The target is a deoxyadenosine/deoxycytidine kinase from Pectinatus. The site is a largely helical surface, formed by the C-terminal helix, its short tail and the end of a helix near the N-terminus.

Target sequence: MIITVVGICASGKSTLVKGLRNFGYDAHNIAQEHSCVQKLWQKNQPDLLILLDAQLVSVQKRRRPSWTQERIDIQHERLLNARENCNLYIQTDTLSIDQVLTKAIDYIKNYHIIAAN

Starting antibody Fv: VH: DVQLQESGPSLVKPSQTLSLTCSVTGDSISRFFWSWIRKFPGNRLEYMGYVNPKGKTFYNPSLKSRISITRDTSKNQYYLDLNSVTTEDTATYYCANLTLDYWGQGTLVTVSA VL: DIVLTQSPATLSVTPGNSVSLSCRASQSIDYELHWYQQKSHESPRLLIKYVILKASGIPSRFSGSGSGTDFTLSINSVETEDFGMYFCQQDKTLPLTFGGGTKLEIK

Predicted starting complex, target first:
């Protein structure tokens, strides 16, 4: 099962991918937020697409203190197709690294149950 | 933001059916798996079963054909029926989601003549 | 069914000391082991998911370790609000099962 993680800068993509890999999942980060190619996330033909998001205040606090909402909006535009097609959307603003990883693993486990007849 | 609340009788006579309701607020029950768990005197916890978004169920084999879990999506409620109860079914009953991170506050049901 | 065996059954501790609670599974459950705290007249509270991942609002003094069949909940510098029952739970195989619990009490 191939899991692809996309999201805006500072939303926690690389941290989530590392955590999922440590639990034995085949997870990948794709830089959809930097690409004008709307379906870049399809490159590795994922079985699951996880979209991470954060609001400007969190982005500024985490990594990008000089960013404005305009930069966030540009990345959201590049993520529009991923947003419409993701299996799991996580707003990370108020969540710890552990909580984000827990939500992802819970969904992955239930995905197989939901997909079964 | 999701909250669960058990309701039903606190006293049931042996051989009767124990019937409980779980009321869910903060999300639609049609989207997720919903569970029943019970805690016996002496602190033993037993997972009873779930109902999934398609209305399919899993029941703990220890309960065999005595258990039924149903739902009413228009009321945002799901239900436990446990048939042919004995005093050994005296427990605190909890509703919860599948991943067991949201629990109701529990309701004590005593089975006694 | 997967049997989870918790030890000790009761653990008396002076606040400020550290403790370890054991959970042993009857067969491998990989990382699918979770920890709950339950105080008198309350519902269970999730502490740790998947062996090591803290739930919302759980103090840093709580940590988990282990894999496969042997798991540990550690509490560094126990506080008075920590006493109560502790349960492990597995969701590798249906039915979900719980350990028998460890009662943490003030010495």
């Amino acid at each position: 099962m191939i899991i692809t993680v996309v999201g805006i800068c500072a939303s926690g993509k690389s941290t989530l991918v590392k955590g999922l890999r440590n639990f034995g999942y085949d997870a990948h980060n794709i830089a959809q937020e930097h690409s004008c190619v709307q379906k870049l996330w399809q490159k590795n033909q994922p079985d699951l697409l996880i979209l991470l998001d954060a609001q400007l205040v969190s982005v500024q606090k985490r990594r990008r203190p000089s960013w404005t909402q305009e930069r966030i909006d540009i990345q959201h535009e590049r993520l529009l197709n991923a947003r419409e097609n993701c299996n799991l959307y996580i707003q990370t603003d108020t969540l710890s690294i552990d909580q984000v990883l827990t939500k992802a693993i819970d969904y992955i486990k239930n995905y197989h149950i939901i997909a079964a007849n | 933001d999701v909250q669960l609340q058990e309701s039903g009788p606190s006293l049931v006579k042996p051989s009767q059916t124990l019937s409980l309701t779980c009321s869910v607020t903060g999300d639609s029950i049609s989207r997720f798996f919903w569970s029943w768990i019970r805690k016996f005197p002496g602190n033993r916890l037993e997972y009873m079963g779930y109902v999934n978004p398609k209305g399919k169920t899993f029941y703990n084999p220890s309960l065999k054909s005595r258990i039924s879990i149903t739902r009413d999506t228009s009321k945002n409620q799901y239900y436990l029926d446990l048939n042919s109860v004995t005093t050994e079914d005296t427990a605190t009953y909890y509703c919860a989601n599948l991943t067991l991170d949201y629990w109701g506050q529990g309701t004590l049901v005593t089975v006694s003549a | 069914d997967i049997v989870l065996t918790q030890s000790p059954a009761t653990l008396s501790v002076t606040p400020g000391n550290s403790v370890s609670l054991s959970c042993r599974a009857s067969q491998s459950i990989d990382y699918e082991l979770h920890w709950y705290q339950q105080k008198s007249h309350e519902s269970p509270r999730l502490l740790i998911k998947y062996v090591i991942l803290k739930a919302s609002g759980i103090p840093s003094r709580f940590s988990g370790s282990g894999s496969g069949t042997d798991f540990t909940l550690s509490i560094n510098s126990v506080e008075t609000e920590d006493f109560g029952m502790y349960f492990c739970q597995q969701d590798k195989t249906l039915p979900l099962t719980f350990g028998g619990g460890t009662k943490l009490e003030i010495k």

Numbering is sequential along each chain, not by an antibody scheme. All structures here are computed, and every verdict on binding comes from a prediction of the interface rather than a measurement. Each round mutates the best design so far, the template.

Round 1 is heavy-chain Lys54→Leu + light-chain Leu53→Lys + Lys54→Tyr. The heavy-chain lysine grazes the target's tail. In CDR-L2, Leu53 nestles among target Phe23, Asp98, Leu101 and Thr102, while the Lys54 backbone hydrogen-bonds to Asp98. The set is predicted to impair binding severely, and no reliable pose emerges. Putting a charge into that largely nonpolar patch is a plausible cause.

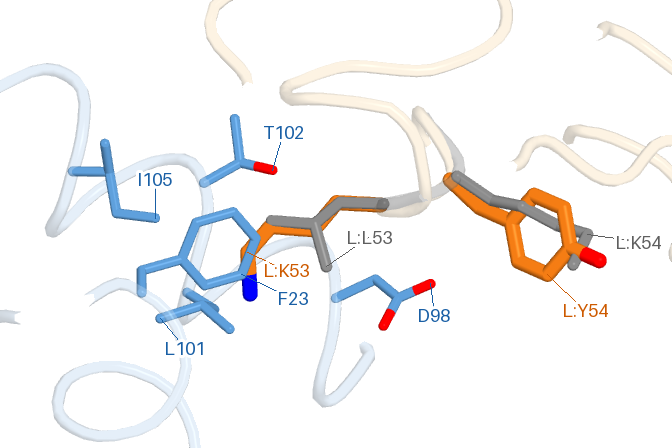
Light-chain Leu53→Lys + Lys54→Tyr overlaid on the template's pose near target Phe23 and Asp98, with old side chains gray, new ones orange and target residues blue. These views use one predicted model apiece and draw its polar contacts as dashes; only those that persist from model to model count as bonds in the text.

Round 2 tries heavy-chain Ile29→Leu + light-chain Glu32→Tyr. Ile29 has no stable target contact, and Glu32 forms a salt bridge with target Lys109. The pair is predicted to be advantageous and becomes the template. Light-chain Tyr32 and Asp91 now lie against Lys109, while light-chain Tyr50 lets go of it. Packing along the lysine's hydrocarbon stem may repay the lost bridge.

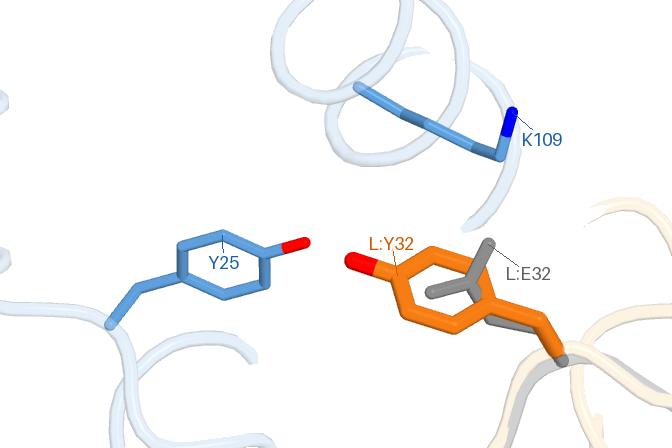
Light-chain Glu32→Tyr with target Tyr25 and Lys109.

Round 3 combines heavy-chain Phe33→Tyr + light-chain Tyr50→Phe + Asp91→Glu. Phe33 touches target Ile113 and Ile114, Tyr50 rests on Phe23 and Ile105 and hydrogen-bonds to Asp106, and Asp91 pairs with Lys109. By the model, this variant is far less likely to bind. The packing survives, but that hydrogen bond and salt bridge disappear, and Glu91 sits near the like-charged target Asp106. The damage therefore looks polar in origin.

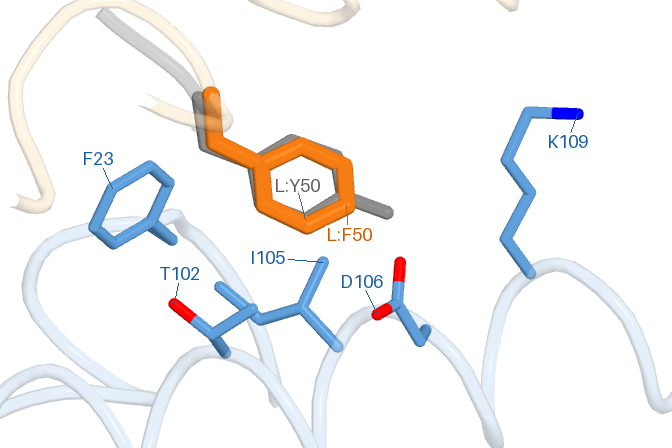
Light-chain Tyr50→Phe with target Phe23, Thr102, Ile105 and Asp106.

In round 4, heavy-chain Lys56→Leu + light-chain Tyr32→Gly + Asp91→Pro replaces a residue skimming target Asn117 and two that hold target Lys109. The result is predicted to be very damaging. Neither Gly32 nor Pro91 keeps a steady contact, and heavy-chain Lys54 loses a hydrogen bond to the tail. Light-chain Tyr50 returns to Lys109, apparently too little to compensate.

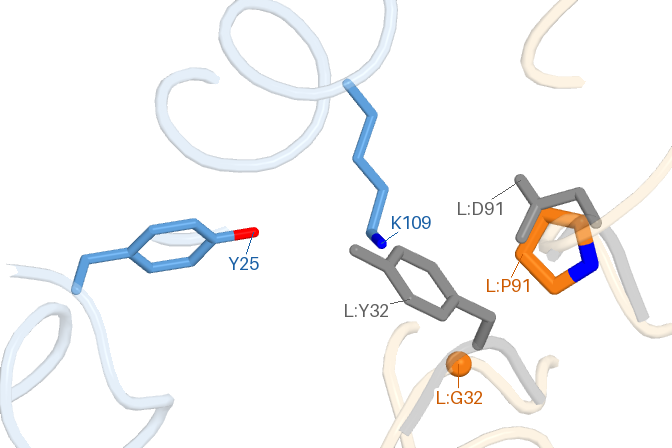
Light-chain Tyr32→Gly + Asp91→Pro with target Tyr25 and Lys109.

Round 5 makes heavy-chain Leu98→Ile + light-chain Tyr32→Phe + Leu53→Phe. The old residues touch target Asn110, Lys109 and the Phe23 patch, respectively. Predicted binding falls sharply, and the antibody cannot be placed with confidence. A ring may be too bulky for the Leu53 niche, though there are no contacts to confirm it.

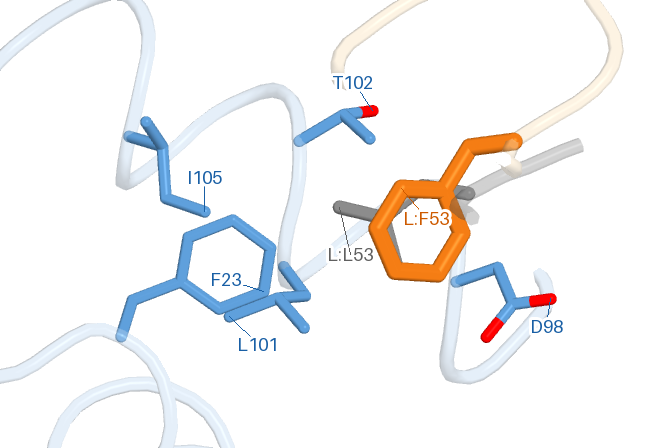
Light-chain Leu53→Phe with target Phe23, Asp98, Leu101 and Thr102.

Round 6 is light-chain Tyr31→Lys + Leu53→Ile. Tyr31 leans on target Phe23 and Tyr25, hydrogen-bonding to the latter, and Leu53 occupies its niche beside Phe23. The pair is predicted to impair binding greatly, again without a trustworthy pose. Either the lost ring or isoleucine's branching near the backbone could be responsible.

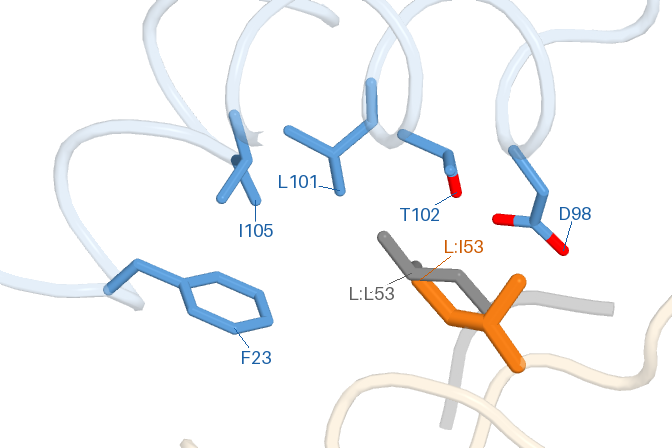
Light-chain Leu53→Ile with target Phe23, Leu101 and Thr102.

Round 7 tests light-chain Tyr31→Arg + Asp91→Ser, changing the partner of target Phe23 and Tyr25 and the acid paired with target Lys109. Binding is less likely, by the model. Arg31 keeps Phe23 and hydrogen-bonds to the target's Asn22 backbone, but loses Tyr25. Ser91 retains only a hydrogen bond from its backbone to Lys109. The losses presumably outweigh the new bond.

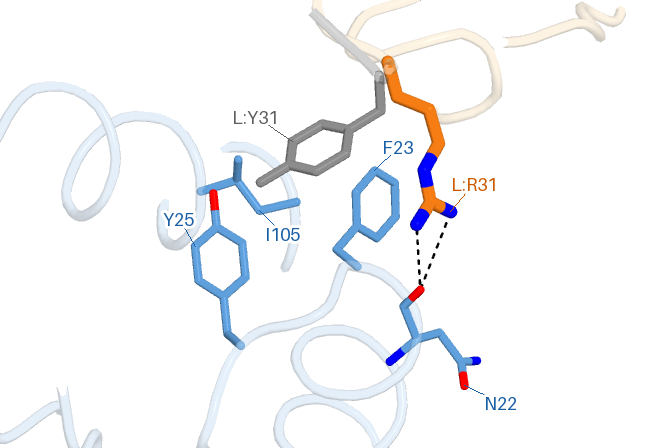
Light-chain Tyr31→Arg with target Asn22, Phe23 and Tyr25.

Round 8 brings heavy-chain Phe33→Tyr + Lys54→Asn + light-chain Leu53→His. In the template, Phe33 meets target Ile113 and Ile114, Lys54 bonds to the Asn117 backbone, and Leu53 covers the Phe23 patch. The combination is predicted to be highly damaging and yields no dependable pose. Every variant replacing Leu53 so far has done this, suggesting a fit particular to leucine, although it was never changed alone.

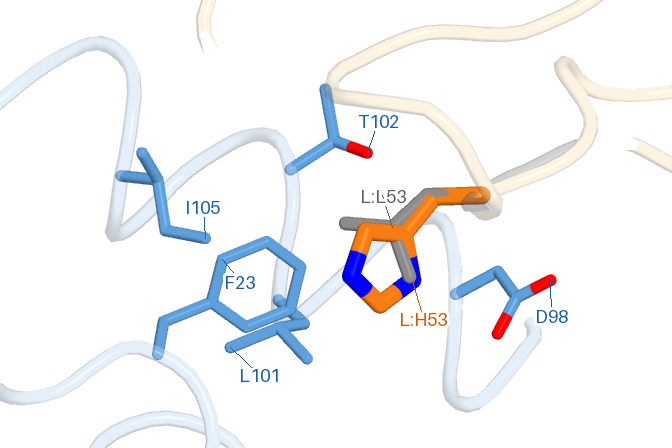
Light-chain Leu53→His overlaid on the template's pose near target Phe23, Leu101 and Thr102.

Round 9 is heavy-chain Phe33→Ala + light-chain Tyr31→Lys + Lys92→Asn. Phe33 lies on target Ile113 and Ile114, Tyr31 lies on Phe23 and Tyr25, and Lys92 has no lasting contact. The mutations are predicted to improve binding and are carried forward. Lys31 keeps Phe23, Asn92 brushes Lys109, and Ala33 only just reaches Ile113.

Elsewhere in the heavy chain, Phe32 gains target Ile114, Tyr50 gains Ile113, and Asn52 hydrogen-bonds to the Ile113 backbone, while Lys54 loses its bond to the tail. Removing the ring may let these neighbours close around the helix end. Since light-chain Lys31 is accommodated here, Leu53→Ile becomes the likelier culprit in round 6.

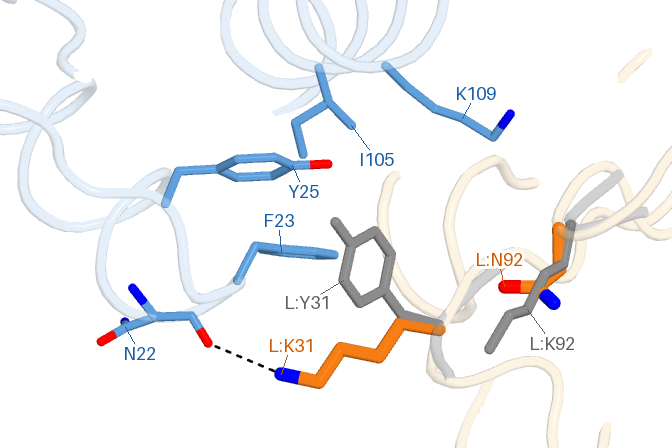
Light-chain Tyr31→Lys + Lys92→Asn with target Phe23, Tyr25 and Lys109.

Round 10 applies heavy-chain Trp34→Asp + light-chain Tyr32→Asp + Asp91→Ser. Trp34 makes no regular target contact. Tyr32 and Asp91 both touch target Lys109, and Tyr32 now also hydrogen-bonds to target Tyr25. This design is more likely to bind, by the model, and takes over as the template.

Asp32 forms a salt bridge with Lys109, and Ser91 disengages. Asp91 had already lost its own bridge in the preceding template, which may make it cheaper to replace than in round 7. The contacts do not explain any effect of Asp34, and an acid at this normally buried position could compromise folding.

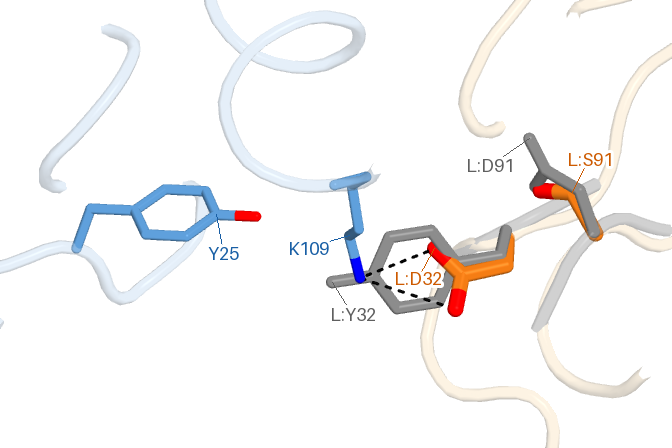
Light-chain Tyr32→Asp + Asp91→Ser with target Tyr25 and Lys109.

Round 11 pairs heavy-chain Thr99→Arg + light-chain Ile52→Glu, at positions touching target Asp106 and Phe23, respectively. A large loss of binding is predicted. Both contacts persist, but Arg99 makes no salt bridge, and heavy-chain Asn52, Pro53 and Leu98 lose contacts toward the target's C-terminus. The long arginine may displace the heavy chain, and glutamate is probably a poor neighbour for Phe23.

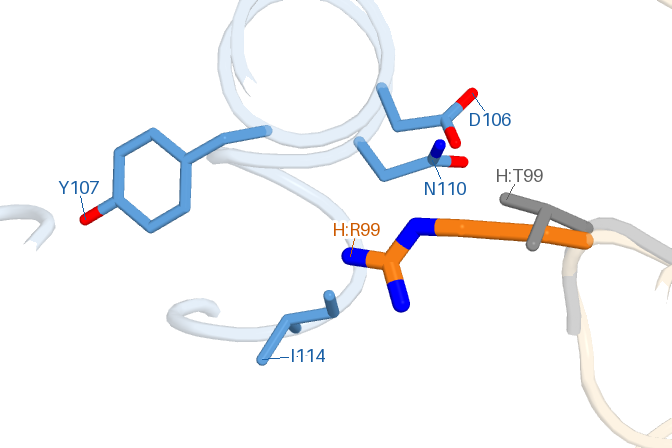
Heavy-chain Thr99→Arg with target Asp106, Tyr107 and Asn110.

Round 12 introduces heavy-chain Arg31→Trp + Lys56→Tyr + Thr99→His. Arg31 grazes target Ile114, Lys56 lies along Ala116 and Asn117, and Thr99 meets Asp106. Together they are predicted to be strongly damaging. Trp31 finds no partner, Tyr56 keeps only Asn117, and His99 stays on Asp106. Heavy-chain Asn52 loses its bonds to the target's Ile113 and Ala116 backbone, and heavy-chain Leu98 leaves Ile113. Added bulk again seems to loosen this end of the interface.

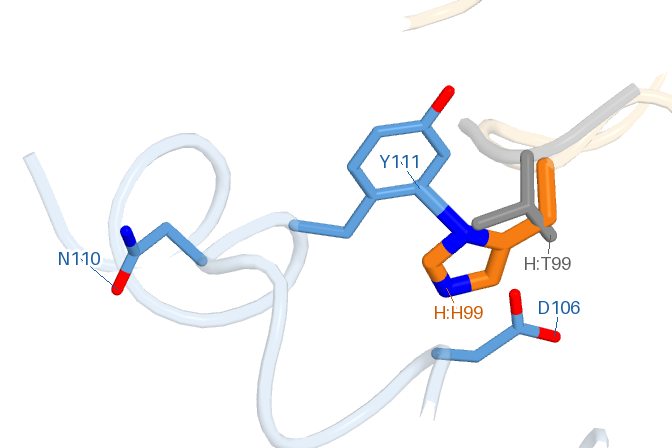
Heavy-chain Thr99→His with target Asp106, Asn110 and Tyr111.

Round 13 is light-chain Lys49→Leu + Tyr50→Arg + Leu53→Lys. Framework residue Lys49 touches target Thr102 and forms a salt bridge with Asp106, Tyr50 bonds to the same aspartate, and both Tyr50 and Leu53 cover Phe23. The variant is much less likely to bind, by the model, with no credible pose. It probably sacrifices both the polar hold on Asp106 and the adjacent nonpolar fit.

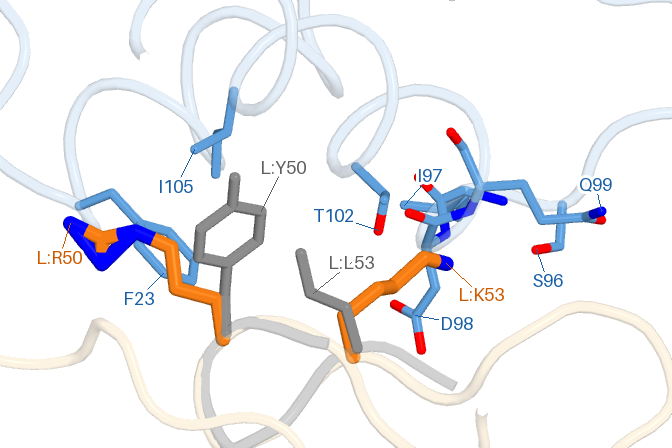
Light-chain Tyr50→Arg + Leu53→Lys overlaid on the template's pose near target Phe23, Asp98 and Thr102.

Round 14 tries heavy-chain Ala33→Ile + Leu98→Ile + light-chain Asp32→Tyr. Ala33 skims target Ile114, Leu98 spans Asn110, Ile113 and Ile114, and Asp32 pairs with Lys109. This is predicted to impair binding. Ile33 reaches both target isoleucines and Tyr32 engages Tyr25 and Lys109, but Ile98 merely brushes Asn110 and the salt bridge is gone. Those losses seem to dominate, despite new hydrogen bonds elsewhere.

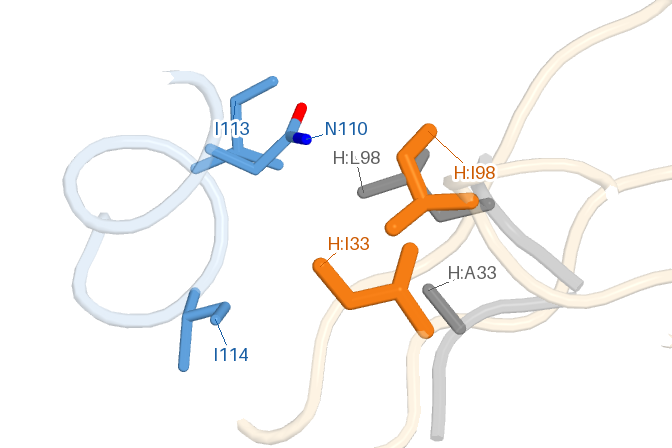
Heavy-chain Ala33→Ile + Leu98→Ile with target Asn110, Ile113 and Ile114.

In round 15, heavy-chain Tyr50→Val + Leu98→Trp changes two side chains resting on target Ile113. The pair is predicted to be damaging. Val50 falls out of contact, Trp98 touches only target Ile114, and heavy-chain Asn52 and Pro53 lose their hold on the helix end. Valine may be too short and tryptophan too broad.

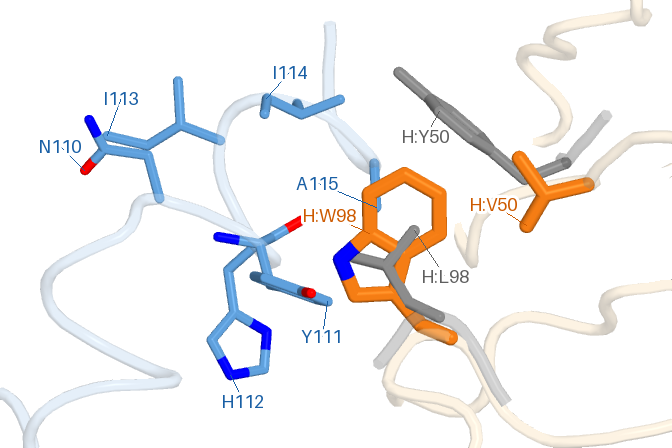
Heavy-chain Tyr50→Val + Leu98→Trp with target Asn110, Ile113 and Ile114.

Round 16 makes heavy-chain Leu98→Pro + light-chain Lys54→Arg. Leu98 bridges target Asn110, Ile113 and Ile114, and the Lys54 backbone bonds to target Asp98. By the model, binding becomes less likely. Arg54 preserves that bond, whereas Pro98 keeps only Ile113, and the same Asn52 and Pro53 contacts vanish. Proline is thus the more probable cause.

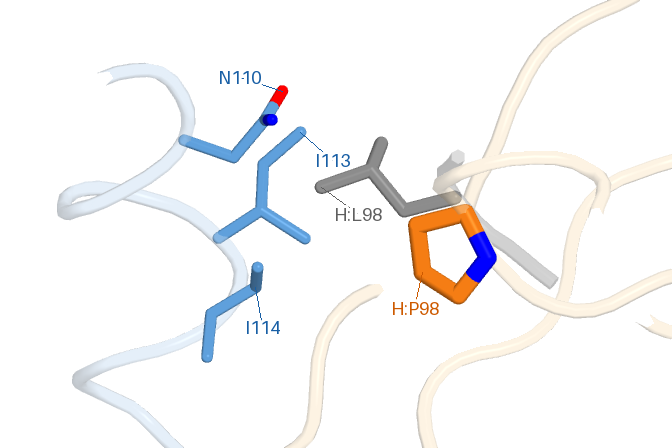
Heavy-chain Leu98→Pro with target Asn110, Ile113 and Ile114.

The best design is the round 10 template, which has a confidently modelled interface and is predicted to bind far better than the start. It carries heavy-chain Ile29→Leu + Phe33→Ala + Trp34→Asp and light-chain Tyr31→Lys + Glu32→Asp + Asp91→Ser + Lys92→Asn.

Final sequence: VH: DVQLQESGPSLVKPSQTLSLTCSVTGDSLSRFADSWIRKFPGNRLEYMGYVNPKGKTFYNPSLKSRISITRDTSKNQYYLDLNSVTTEDTATYYCANLTLDYWGQGTLVTVSA VL: DIVLTQSPATLSVTPGNSVSLSCRASQSIDKDLHWYQQKSHESPRLLIKYVILKASGIPSRFSGSGSGTDFTLSINSVETEDFGMYFCQQSNTLPLTFGGGTKLEIK

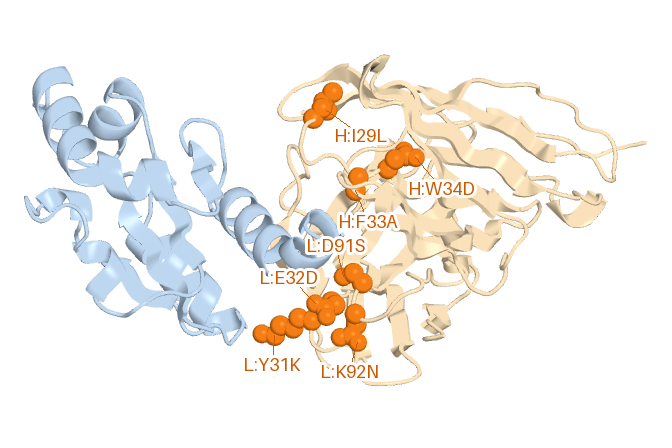
The final complex, with the target pale blue, the binder pale orange and side chains that differ from the start as orange spheres.

No mutation was tested alone, so preferences at single positions remain inferences. On the light chain, the predictions favor Leu53 in the niche formed by target Phe23, Asp98, Leu101 and Thr102, with nonpolar Ile52 alongside. They favor a positive Lys49 and the hydroxyl of Tyr50 for target Asp106, and a partner for target Lys109, which is Asp32 in the best design.

On the heavy chain, they favor Leu98 and aromatic Tyr50 around the target's Ile113, Pro53 against Ile114, and Asn52 bonding to the backbone at the helix end. Small residues at 33 and 99 appear to leave room for that fit. The changes to avoid are replacing either key leucine, even with isoleucine, adding bulk at heavy-chain 99, putting charges at light-chain 50, 52 or 53, and stripping target Asp106 or Lys109 of their partners.